The target, dynein light chain roadblock-type 2-like from Tachyglossus aculeatus: MTARTLRRLWFHRRVVGVMVISADGTPIKKNLLYPATVQYAKHLHHLIELAQYAVKEFNPQDALNLLRIATEKYEILVIPAKEYLLVVLQDPYD

The starting binder, a nanobody of 120 residues: EVQLVESGGGLVQPGGSLRLSCTTSTSISSFLFMGWYRQAPGKQRELVASIFRGGNTVYADSMKGRFTISRDNARNTVFLEMNNLTTEDTAVYYCNAFTVEDEDSYEDYWGQGTQVTVSS

This is the structural model for those sequences.
């Protein structure tokens, strides 16, 4: 499955916000104005580290590709990249 | 090569209006969102408004009700209509376009900026 095809599957719902978080947990791009979401940039960074650790405990040869958090208001996609986290908020209902 | 070309900035009196335009060299549907940021002297660049691929919009709270973002997909152009301007709206306004190309990269494109000055 190509990267373009994966992006279509991940972003099929309406995108309502984007954040890019640097490797140290600092937001470097914010196209959303929810203070709570911005406040959680450090927490999302720690959460992804825990998720990666858990995946490695299951299988040391495996790696986390995507963390999806479903809330009553949003789906939050956290996508780890080499030098940043991409955070995408989607409307849970199309 | 993606190019963003802004126009419509200038000098206006308090209470006046301006319409900014940003034309891109590629289809605007190829971006996840396009929008406007601004930077006043001595301040950090801040989001003004954006429009996502699906048509939904986001506005900074201080712009609510005064500014309107819209687009014309056929002309690859995004607009910012600014009404009831005050001296606090004086800044350089930048067009921005953002997309994700693959798992390891995003593209964040910026125009050169257009000056908006609100002064009596």
């Amino acid at each position: 499955m190509t990267a373009r095809t994966l992006r279509r599957l991940w972003f099929h719902r309406r995108v309502v916000g984007v954040m890019v978080i640097s490797a140290d947990g600092t937001p470097i791009k914010k196209n959303l104005l929810y203070p709570a979401t911005v406040q959680y940039a450090k927490h999302l960074h720690h959460l992804i580290e825990l998720a990666q650790y858990a995946v490695k405990e299951f299988n040391p040869q495996d790696a986390l590709n995507l963390l999806r958090i479903a809330t009553e208001k949003y789906e939050i996609l956290v996508i780890p990249a080499k030098e940043y986290l991409l955070v995408v908020l989607q409307d849970p209902y199309d | 090569e993606v190019q963003l070309v802004e126009s419509g900035g200038g000098l206006v009196q308090p209470g006046g209006s301006l319409r900014l335009s940003c034309t891109t060299s590629t289809s605007i549907s190829s971006f996840l969102f396009m929008g406007w940021y601004r930077q006043a002297p001595g301040k950090q660049r801040e989001l003004v408004a954006s429009i996502f691929r699906g048509g939904n919009t986001v506005y900074a709270d201080s712009m609510k009700g005064r500014f309107t973002i819209s687009r014309d997909n056929a002309r690859n152009t995004v607009f910012l209509e600014m009404n009831n301007l005050t001296t606090e709206d004086t800044a350089v306004y930048y067009c921005n376009a953002f997309t994700v190309e693959d798992e390891d990269s995003y593209e964040d494109y910026w125009g050169q900026g257009t000056q908006v000055t609100v002064s009596s």

Residues were numbered sequentially along each chain, not by an antibody scheme. The site combined a strand surface, including target V18, V20, K29 and N31, with a helix bearing L6, R7 and W10 and the loop around R14 and V15. At the start, binder F33 and F98 lay on the strands, CDR2 met the loop, and CDR3 reached the helix and target Y84. Nothing was tested at the bench: all structures and effects on binding were model predictions.

## Mutant 1: D102E and E103P

In CDR3, D102 had grazed target A3 and R7, while E103 rested on W10. The mutant was a better predicted binder and became the running best. E102 still brushed R7, and P103 remained against W10. Proline may have stiffened the loop while offering the indole a nonpolar neighbour, though neither substitution was tried alone.

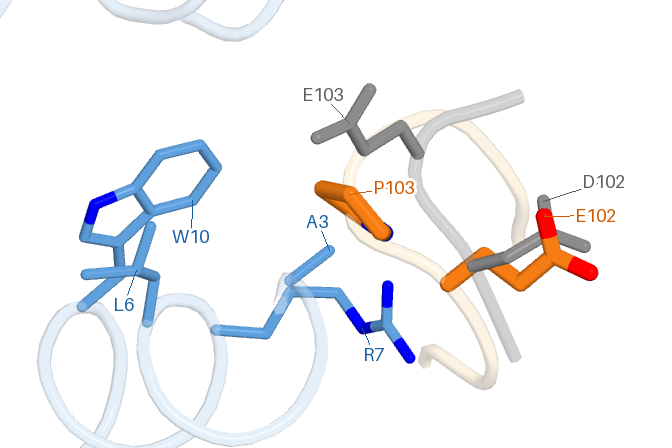
E103P and D102E beside target A3, L6, R7 and W10, with old side chains gray, new ones orange and target residues blue. The close-ups each come from a single predicted structure, whose polar contacts are dashed; the text goes by what most predictions agree on, which may be fewer bonds.

## Mutant 2: N56A and D104Y

N56 in CDR2 had leaned on target R14 and hydrogen-bonded to the V15 backbone; D104 in CDR3 had touched A81 and bonded through its backbone to Y84. Predicted binding was about the same, so the running best stood. A56 only skimmed the target loop, whereas Y104 settled against L6, N65 and I79. A loss and a gain may have cancelled.

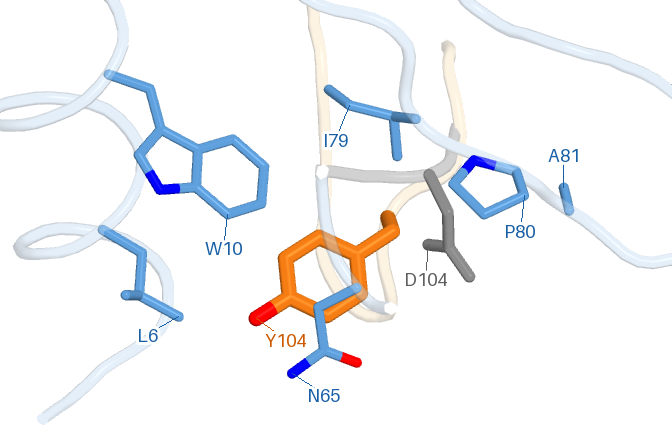
D104Y with target L6, N65, I79 and A81.

## Mutant 3: S50T, E101L and Y106Q

S50 in CDR2 had hydrogen-bonded to target N31. In CDR3, E101 had brushed R7 and Y106 had covered V20 and Y84. The result was a poorer predicted binder. T50 kept the bond, L101 hardly reached L6, and Q106 retained tyrosine's partners. A polar amide may have covered that greasy patch less well than a ring, but the cause was not isolated.

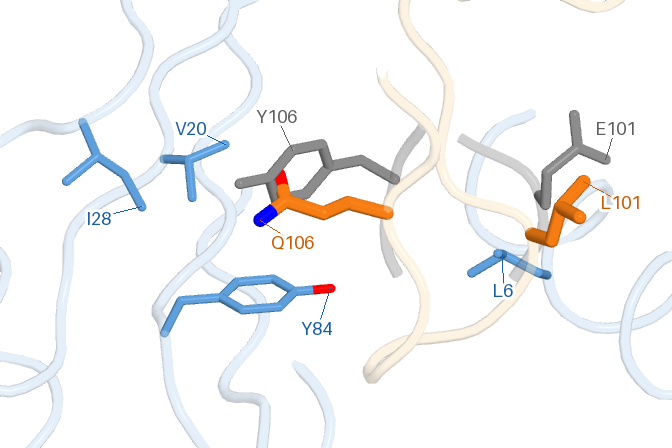
Y106Q and E101L with target L6, V20 and Y84.

## Mutant 4: S105K

S105 in CDR3 had made only glancing contact with target Y84. Lysine gave a better predicted binder and was carried forward. The backbones of K105 and P103 now bonded to Y84 in place of D104's, V100 reached L6, and E101 formed a salt bridge with R7. The benefit probably came from a resettled loop, since lysine's charge found no evident partner.

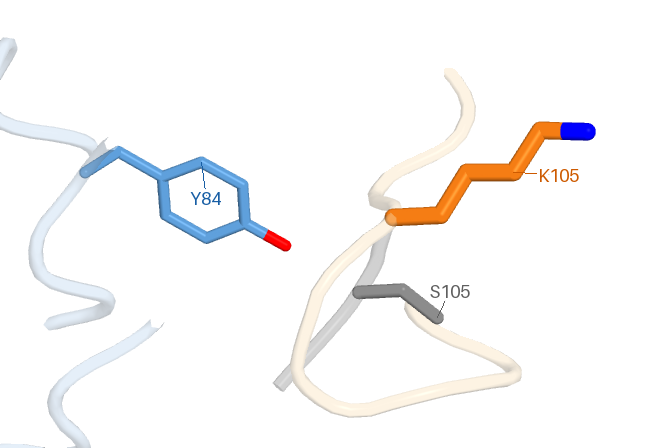
S105K beside target Y84.

## Mutant 5: F33A and F98W

F33 in CDR1 had lain over target V18, K29 and N31, and F98 in CDR3 over V18, V20 and K29. This mutant was a far poorer predicted binder. The model could not place it with confidence, leaving no contacts to interpret. Alanine may have left a hollow, tryptophan may have crowded the strands, or both.

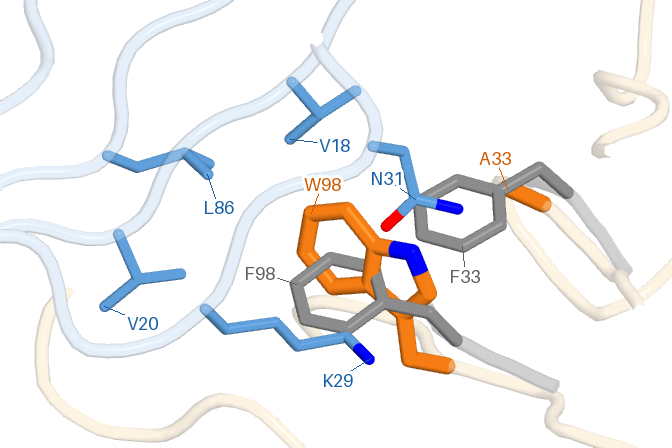
F98W and F33A with target V18, V20, K29 and N31.

## Mutant 6: F52K and N56D

In CDR2, F52 had covered target V15, V16, G17 and N31, and N56 had met R14 and the V15 backbone. Together the substitutions made a much poorer predicted binder, with no reliable docking. Charges plausibly suited this spot badly: lysine would face valines, and aspartate cannot donate a hydrogen bond to a backbone carbonyl.

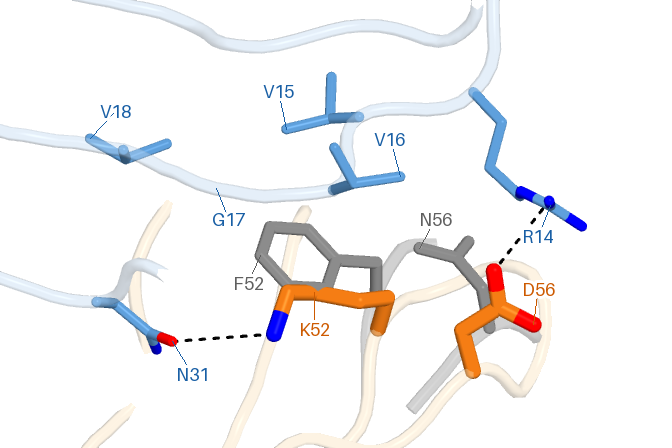
F52K and N56D with target R14, V15, V16, G17 and N31.

## Mutant 7: S30R and F52L

S30 in CDR1 had no lasting contact with the target, while F52 occupied the patch from V15 to G17 and N31. A better predicted binder emerged, and both substitutions joined the running best. R30 remained unengaged, and L52 kept all but G17. Binder R53 newly packed on W10 and bonded to the W10 and V15 backbones. The smaller leucine may have let CDR2 settle closer, though a contribution from R30 could not be excluded.

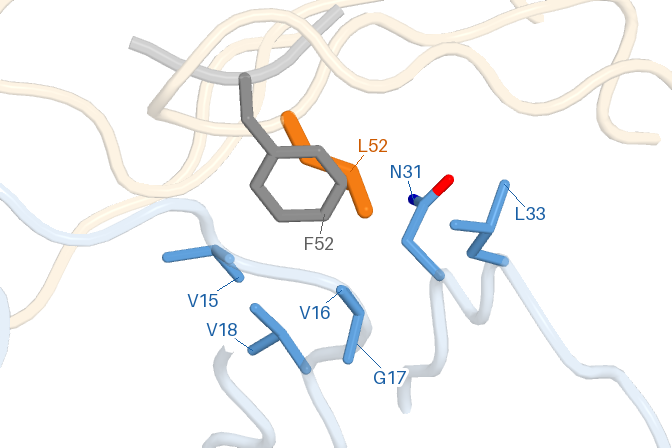
F52L with target V15, V16, G17 and N31.

## Mutant 8: F33W and S50G

F33 had spanned target V18, K29 and N31, with S50 hydrogen-bonding to N31. The mutant was a far poorer predicted binder. W33 held only N31, G50 lost touch with the target, and L52 slid toward G17 and V18. A bulkier ring and a missing hydroxyl seemed to have shifted CDR2, which also lost the backbone bond from R53 to target V15.

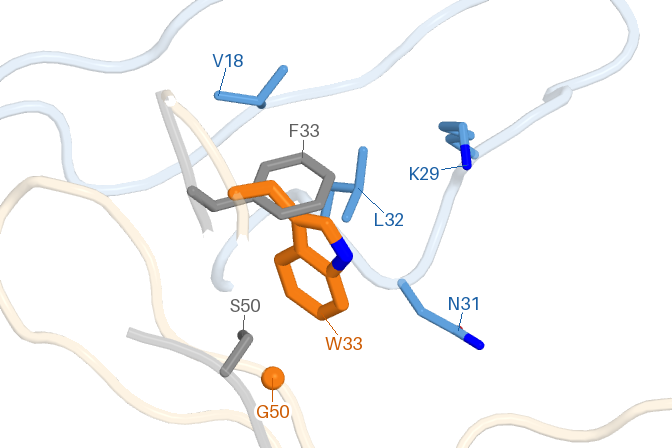
F33W and S50G with target V18, K29 and N31.

## Mutant 9: R53A

R53 in CDR2 had packed against target W10 and V15 and bonded to both backbones. Alanine made an essentially equal predicted binder, and arginine stayed. A53 touched F11 and V15 and preserved the backbone-to-backbone bond with V15. The long side chain thus appeared dispensable, despite its contacts.

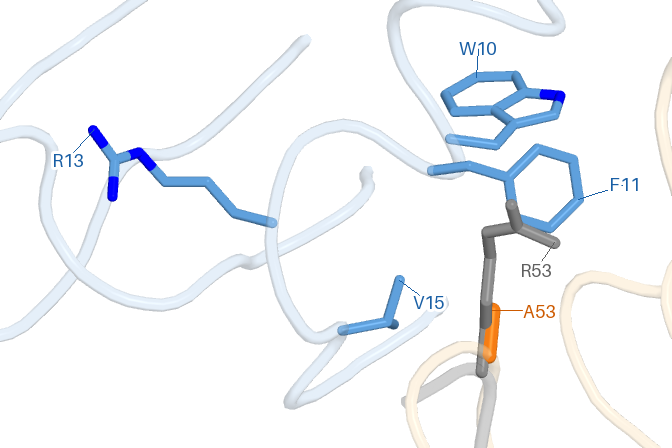
R53A with target W10, F11 and V15.

## Mutant 10: L52F and K105D

L52 had sat on target V15, V16 and N31, and the K105 backbone had bonded to Y84. This pair yielded a poorer predicted binder. F52 regained G17 and D105 kept the Y84 bond, but binder R53 lost its hold on W10 and its backbone bond to V15. The ring may have displaced its neighbour in this setting, or the charge reversal in CDR3 may have been costly.

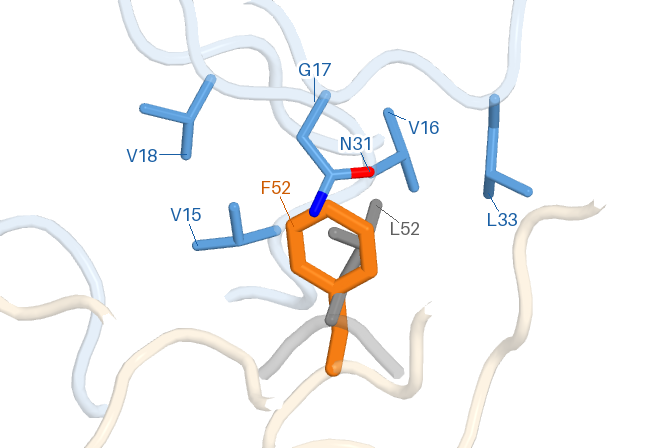
L52F with target V15, V16, G17 and N31.

## Mutant 11: F33Y, G54W and E101V

F33 had rested on target V18, K29 and N31, G54 in CDR2 had skirted R13 and R14, and E101 had paired with R7. The triple mutant was a much poorer predicted binder. Y33 kept the same partners and W54 pressed on R14 and V15, but L52 lost V16 and N31, and V101 could form no salt bridge. Bulk at 54 may have pushed CDR2 out of place.

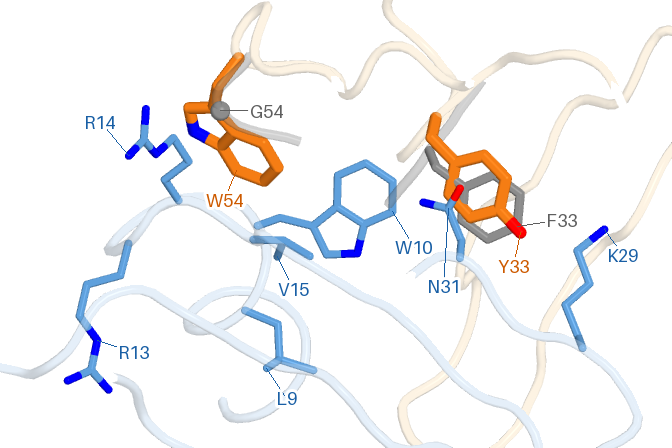
F33Y and G54W with target R14, V15, K29 and N31.

## Mutant 12: V58S

V58 in CDR2 had packed against the target's L32. Serine alone produced a far poorer predicted binder. S58 scarcely reached N31, while binder F33 lost V18 and R53 lost W10. In this background, the nonpolar contact at the edge apparently steadied the wider interface.

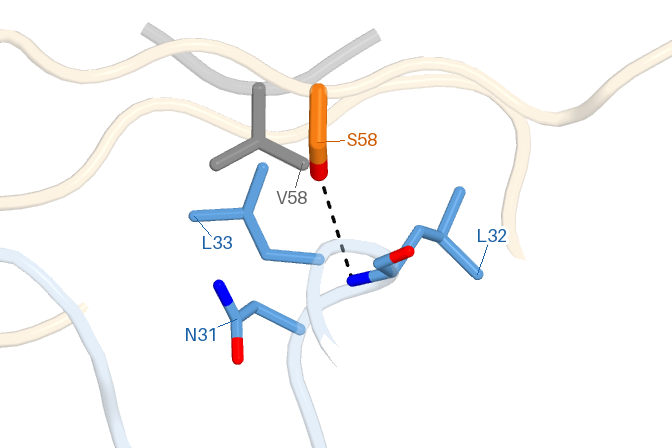
V58S with target N31, L32 and L33.

## Mutant 13: F33V and F98L

F33 and F98 had shared target V18 and K29, also reaching N31 and V20 respectively. The smaller pair made a poorer predicted binder. V33 retained V18 and N31, and L98 only K29. These side chains were still hydrophobic, but probably too small to cover the strands as the rings had.

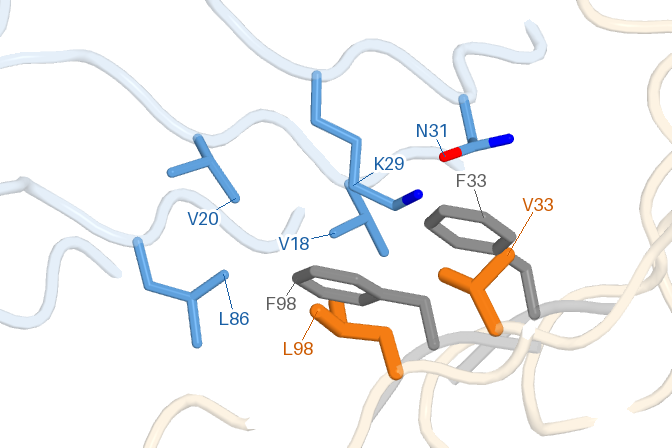
F98L and F33V with target V18, V20, K29 and N31.

## Mutant 14: T57F, E102R and D104V

T57 in CDR2 had brushed target L33, E102 had grazed L6 and Y84, and D104 had packed on K82 and bonded to its backbone. The outcome was a poorer predicted binder. F57 gained nothing, R102 had no stable partner, and V104 only skimmed I79, A81 and Y84. Losing the K82 bond, or removing acids near a basic helix, might have been responsible.

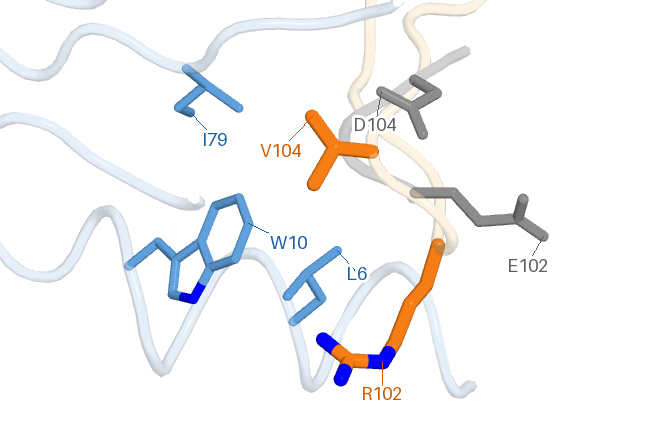
D104V and E102R with target L6, W10 and I79, the old binder overlaid on the new pose.

## Mutant 15: L52I and G54R

L52 had covered target V15, V16 and N31, while G54 lay lightly beside R13 and R14. This was a far poorer predicted binder. I52 only grazed the valines, and R54 formed a salt bridge with target D94 but came close to the like-charged R14. Repulsion and looser packing may have outweighed the new ion pair.

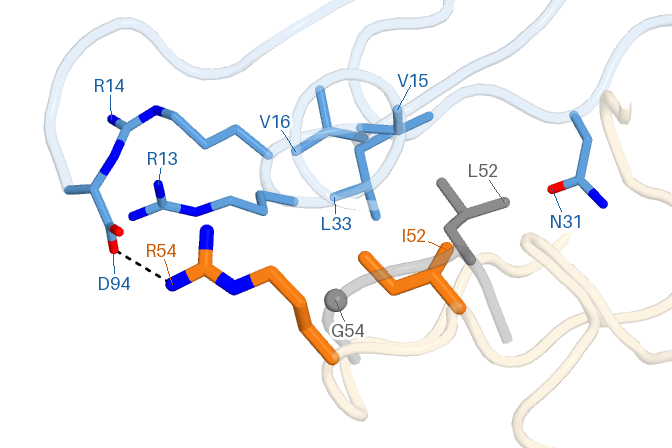
L52I and G54R with target R14, V15, V16 and D94.

## Mutant 16: G54E

Here only G54, with its faint contact to target R13 and R14, was replaced. Glutamate gave a far poorer predicted binder. E54 lay against R14 without a salt bridge, L52 lost N31, and R53 lost its backbone bond to V15. With aromatic, basic and acidic residues all appearing in poorer mutants, this position probably needed glycine's small size or backbone freedom.

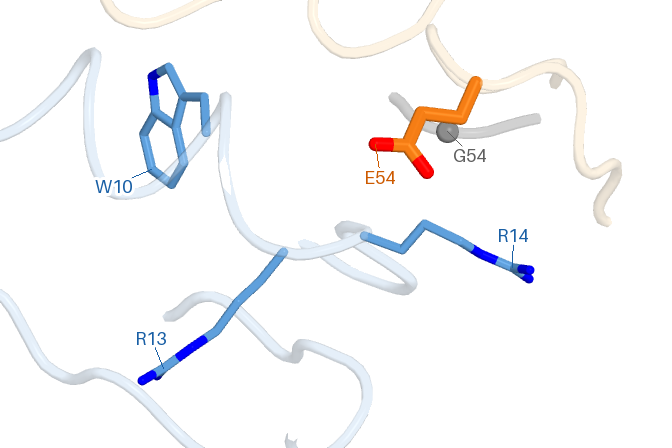
G54E with target W10, R13 and R14.

## Mutant 17: V58I and D108T

V58 had leaned on target L32, and D108 in CDR3 had formed a salt bridge with K29. The mutant was a much poorer predicted binder, and its position on the target was uncertain. Threonine could not pair with lysine as aspartate had, a plausible cause, although isoleucine's extra bulk could also have mattered.

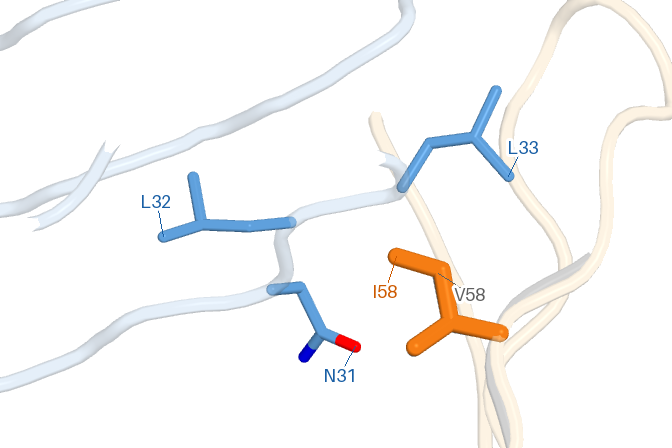
V58I with target N31, L32 and L33, the mutant overlaid on the earlier design's pose.

## Mutant 18: L52F, V58S and D104P

L52 had touched target V15, V16 and N31, V58 had touched target L32, and D104 had engaged K82. The combination was a better predicted binder and became the running best. F52 now extended from V15 and N31 to target L32 and L33, which S58 only brushed. P104 nestled against L6, I79 and A81, and E102 reached T2 and the A3 backbone, although the salt bridge from E101 to R7 disappeared.

Both L52F and V58S had appeared in poorer mutants, so context mattered. The ring may have taken over the contact valine left, while proline may have shaped CDR3 to fit the helix.

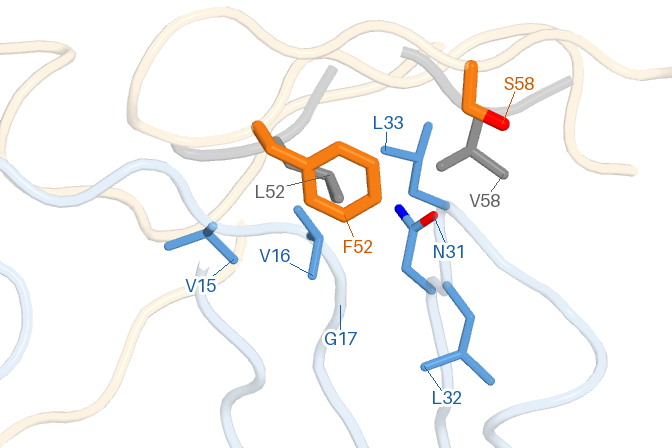
L52F and V58S with target V15, N31, L32 and L33.

## Mutant 19: L32I, F33W and F52P

The binder's L32 in CDR1 had packed on target W10 and V18, F33 on V18 and N31, and F52 on V15, N31, L32 and L33. These substitutions gave a far poorer predicted binder. I32 kept its partners, but W33 lost V18 while bonding to the N31 backbone, and P52 held only V15. Binder S50 and R53 lost bonds to N31 and V15, suggesting that CDR2 had been dislodged.

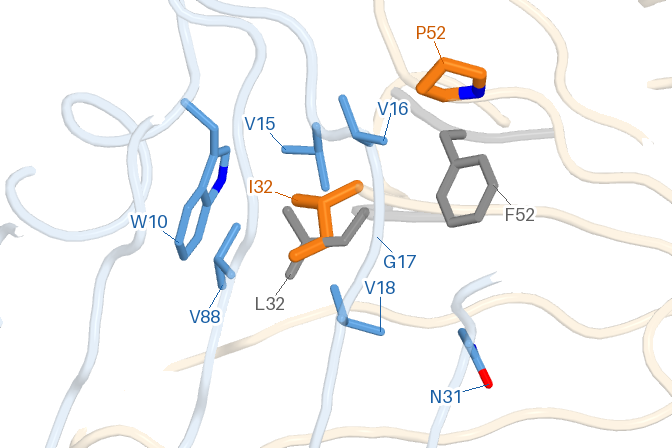
F52P and L32I with target W10, V15, V18 and N31.

## What the target favored

Mutant 18 was the best design overall, a far better predicted binder than the start, with a confidently modelled interface. It carried S30R, V58S, D102E, E103P, D104P and S105K, with position 52 back at phenylalanine.

Its sequence: EVQLVESGGGLVQPGGSLRLSCTTSTSISRFLFMGWYRQAPGKQRELVASIFRGGNTSYADSMKGRFTISRDNARNTVFLEMNNLTTEDTAVYYCNAFTVEEPPKYEDYWGQGTQVTVSS

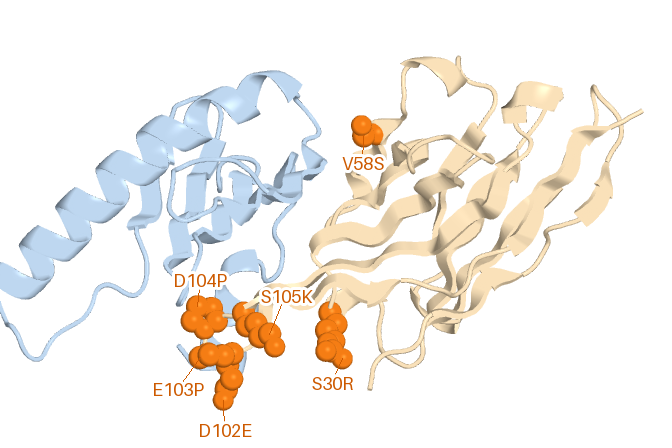
The final complex, with the target pale blue, the binder pale orange and side chains differing from the start as orange spheres.

The predictions favored a hydrophobic centre, with phenylalanines at binder 33 and 98 over target V18 and its neighbours, and Y106 over V20 and Y84. Binder L32 and V100 supplied aliphatic packing against target W10. Around this centre, S50 hydrogen-bonded to target N31 and D108 paired with K29. Most of these positions were changed only in combination, if at all, so their individual weights remained uncertain.

In CDR2, the model favored leucine or phenylalanine at 52, depending on the surrounding sequence, and glycine at 54. Position 53 tolerated alanine, with its backbone still bonded to target V15. In CDR3, lysine at 105 helped on its own, and prolines at 103 and 104 accompanied gains beside the target's helix.

The predictions argued against resizing the central rings, putting a charge or proline at 52, adding bulk or charge at 54, and removing the acid opposite target K29. They also disfavored serine at 58 on its own, accepting it only alongside F52 and P104, where the ring covered target L32.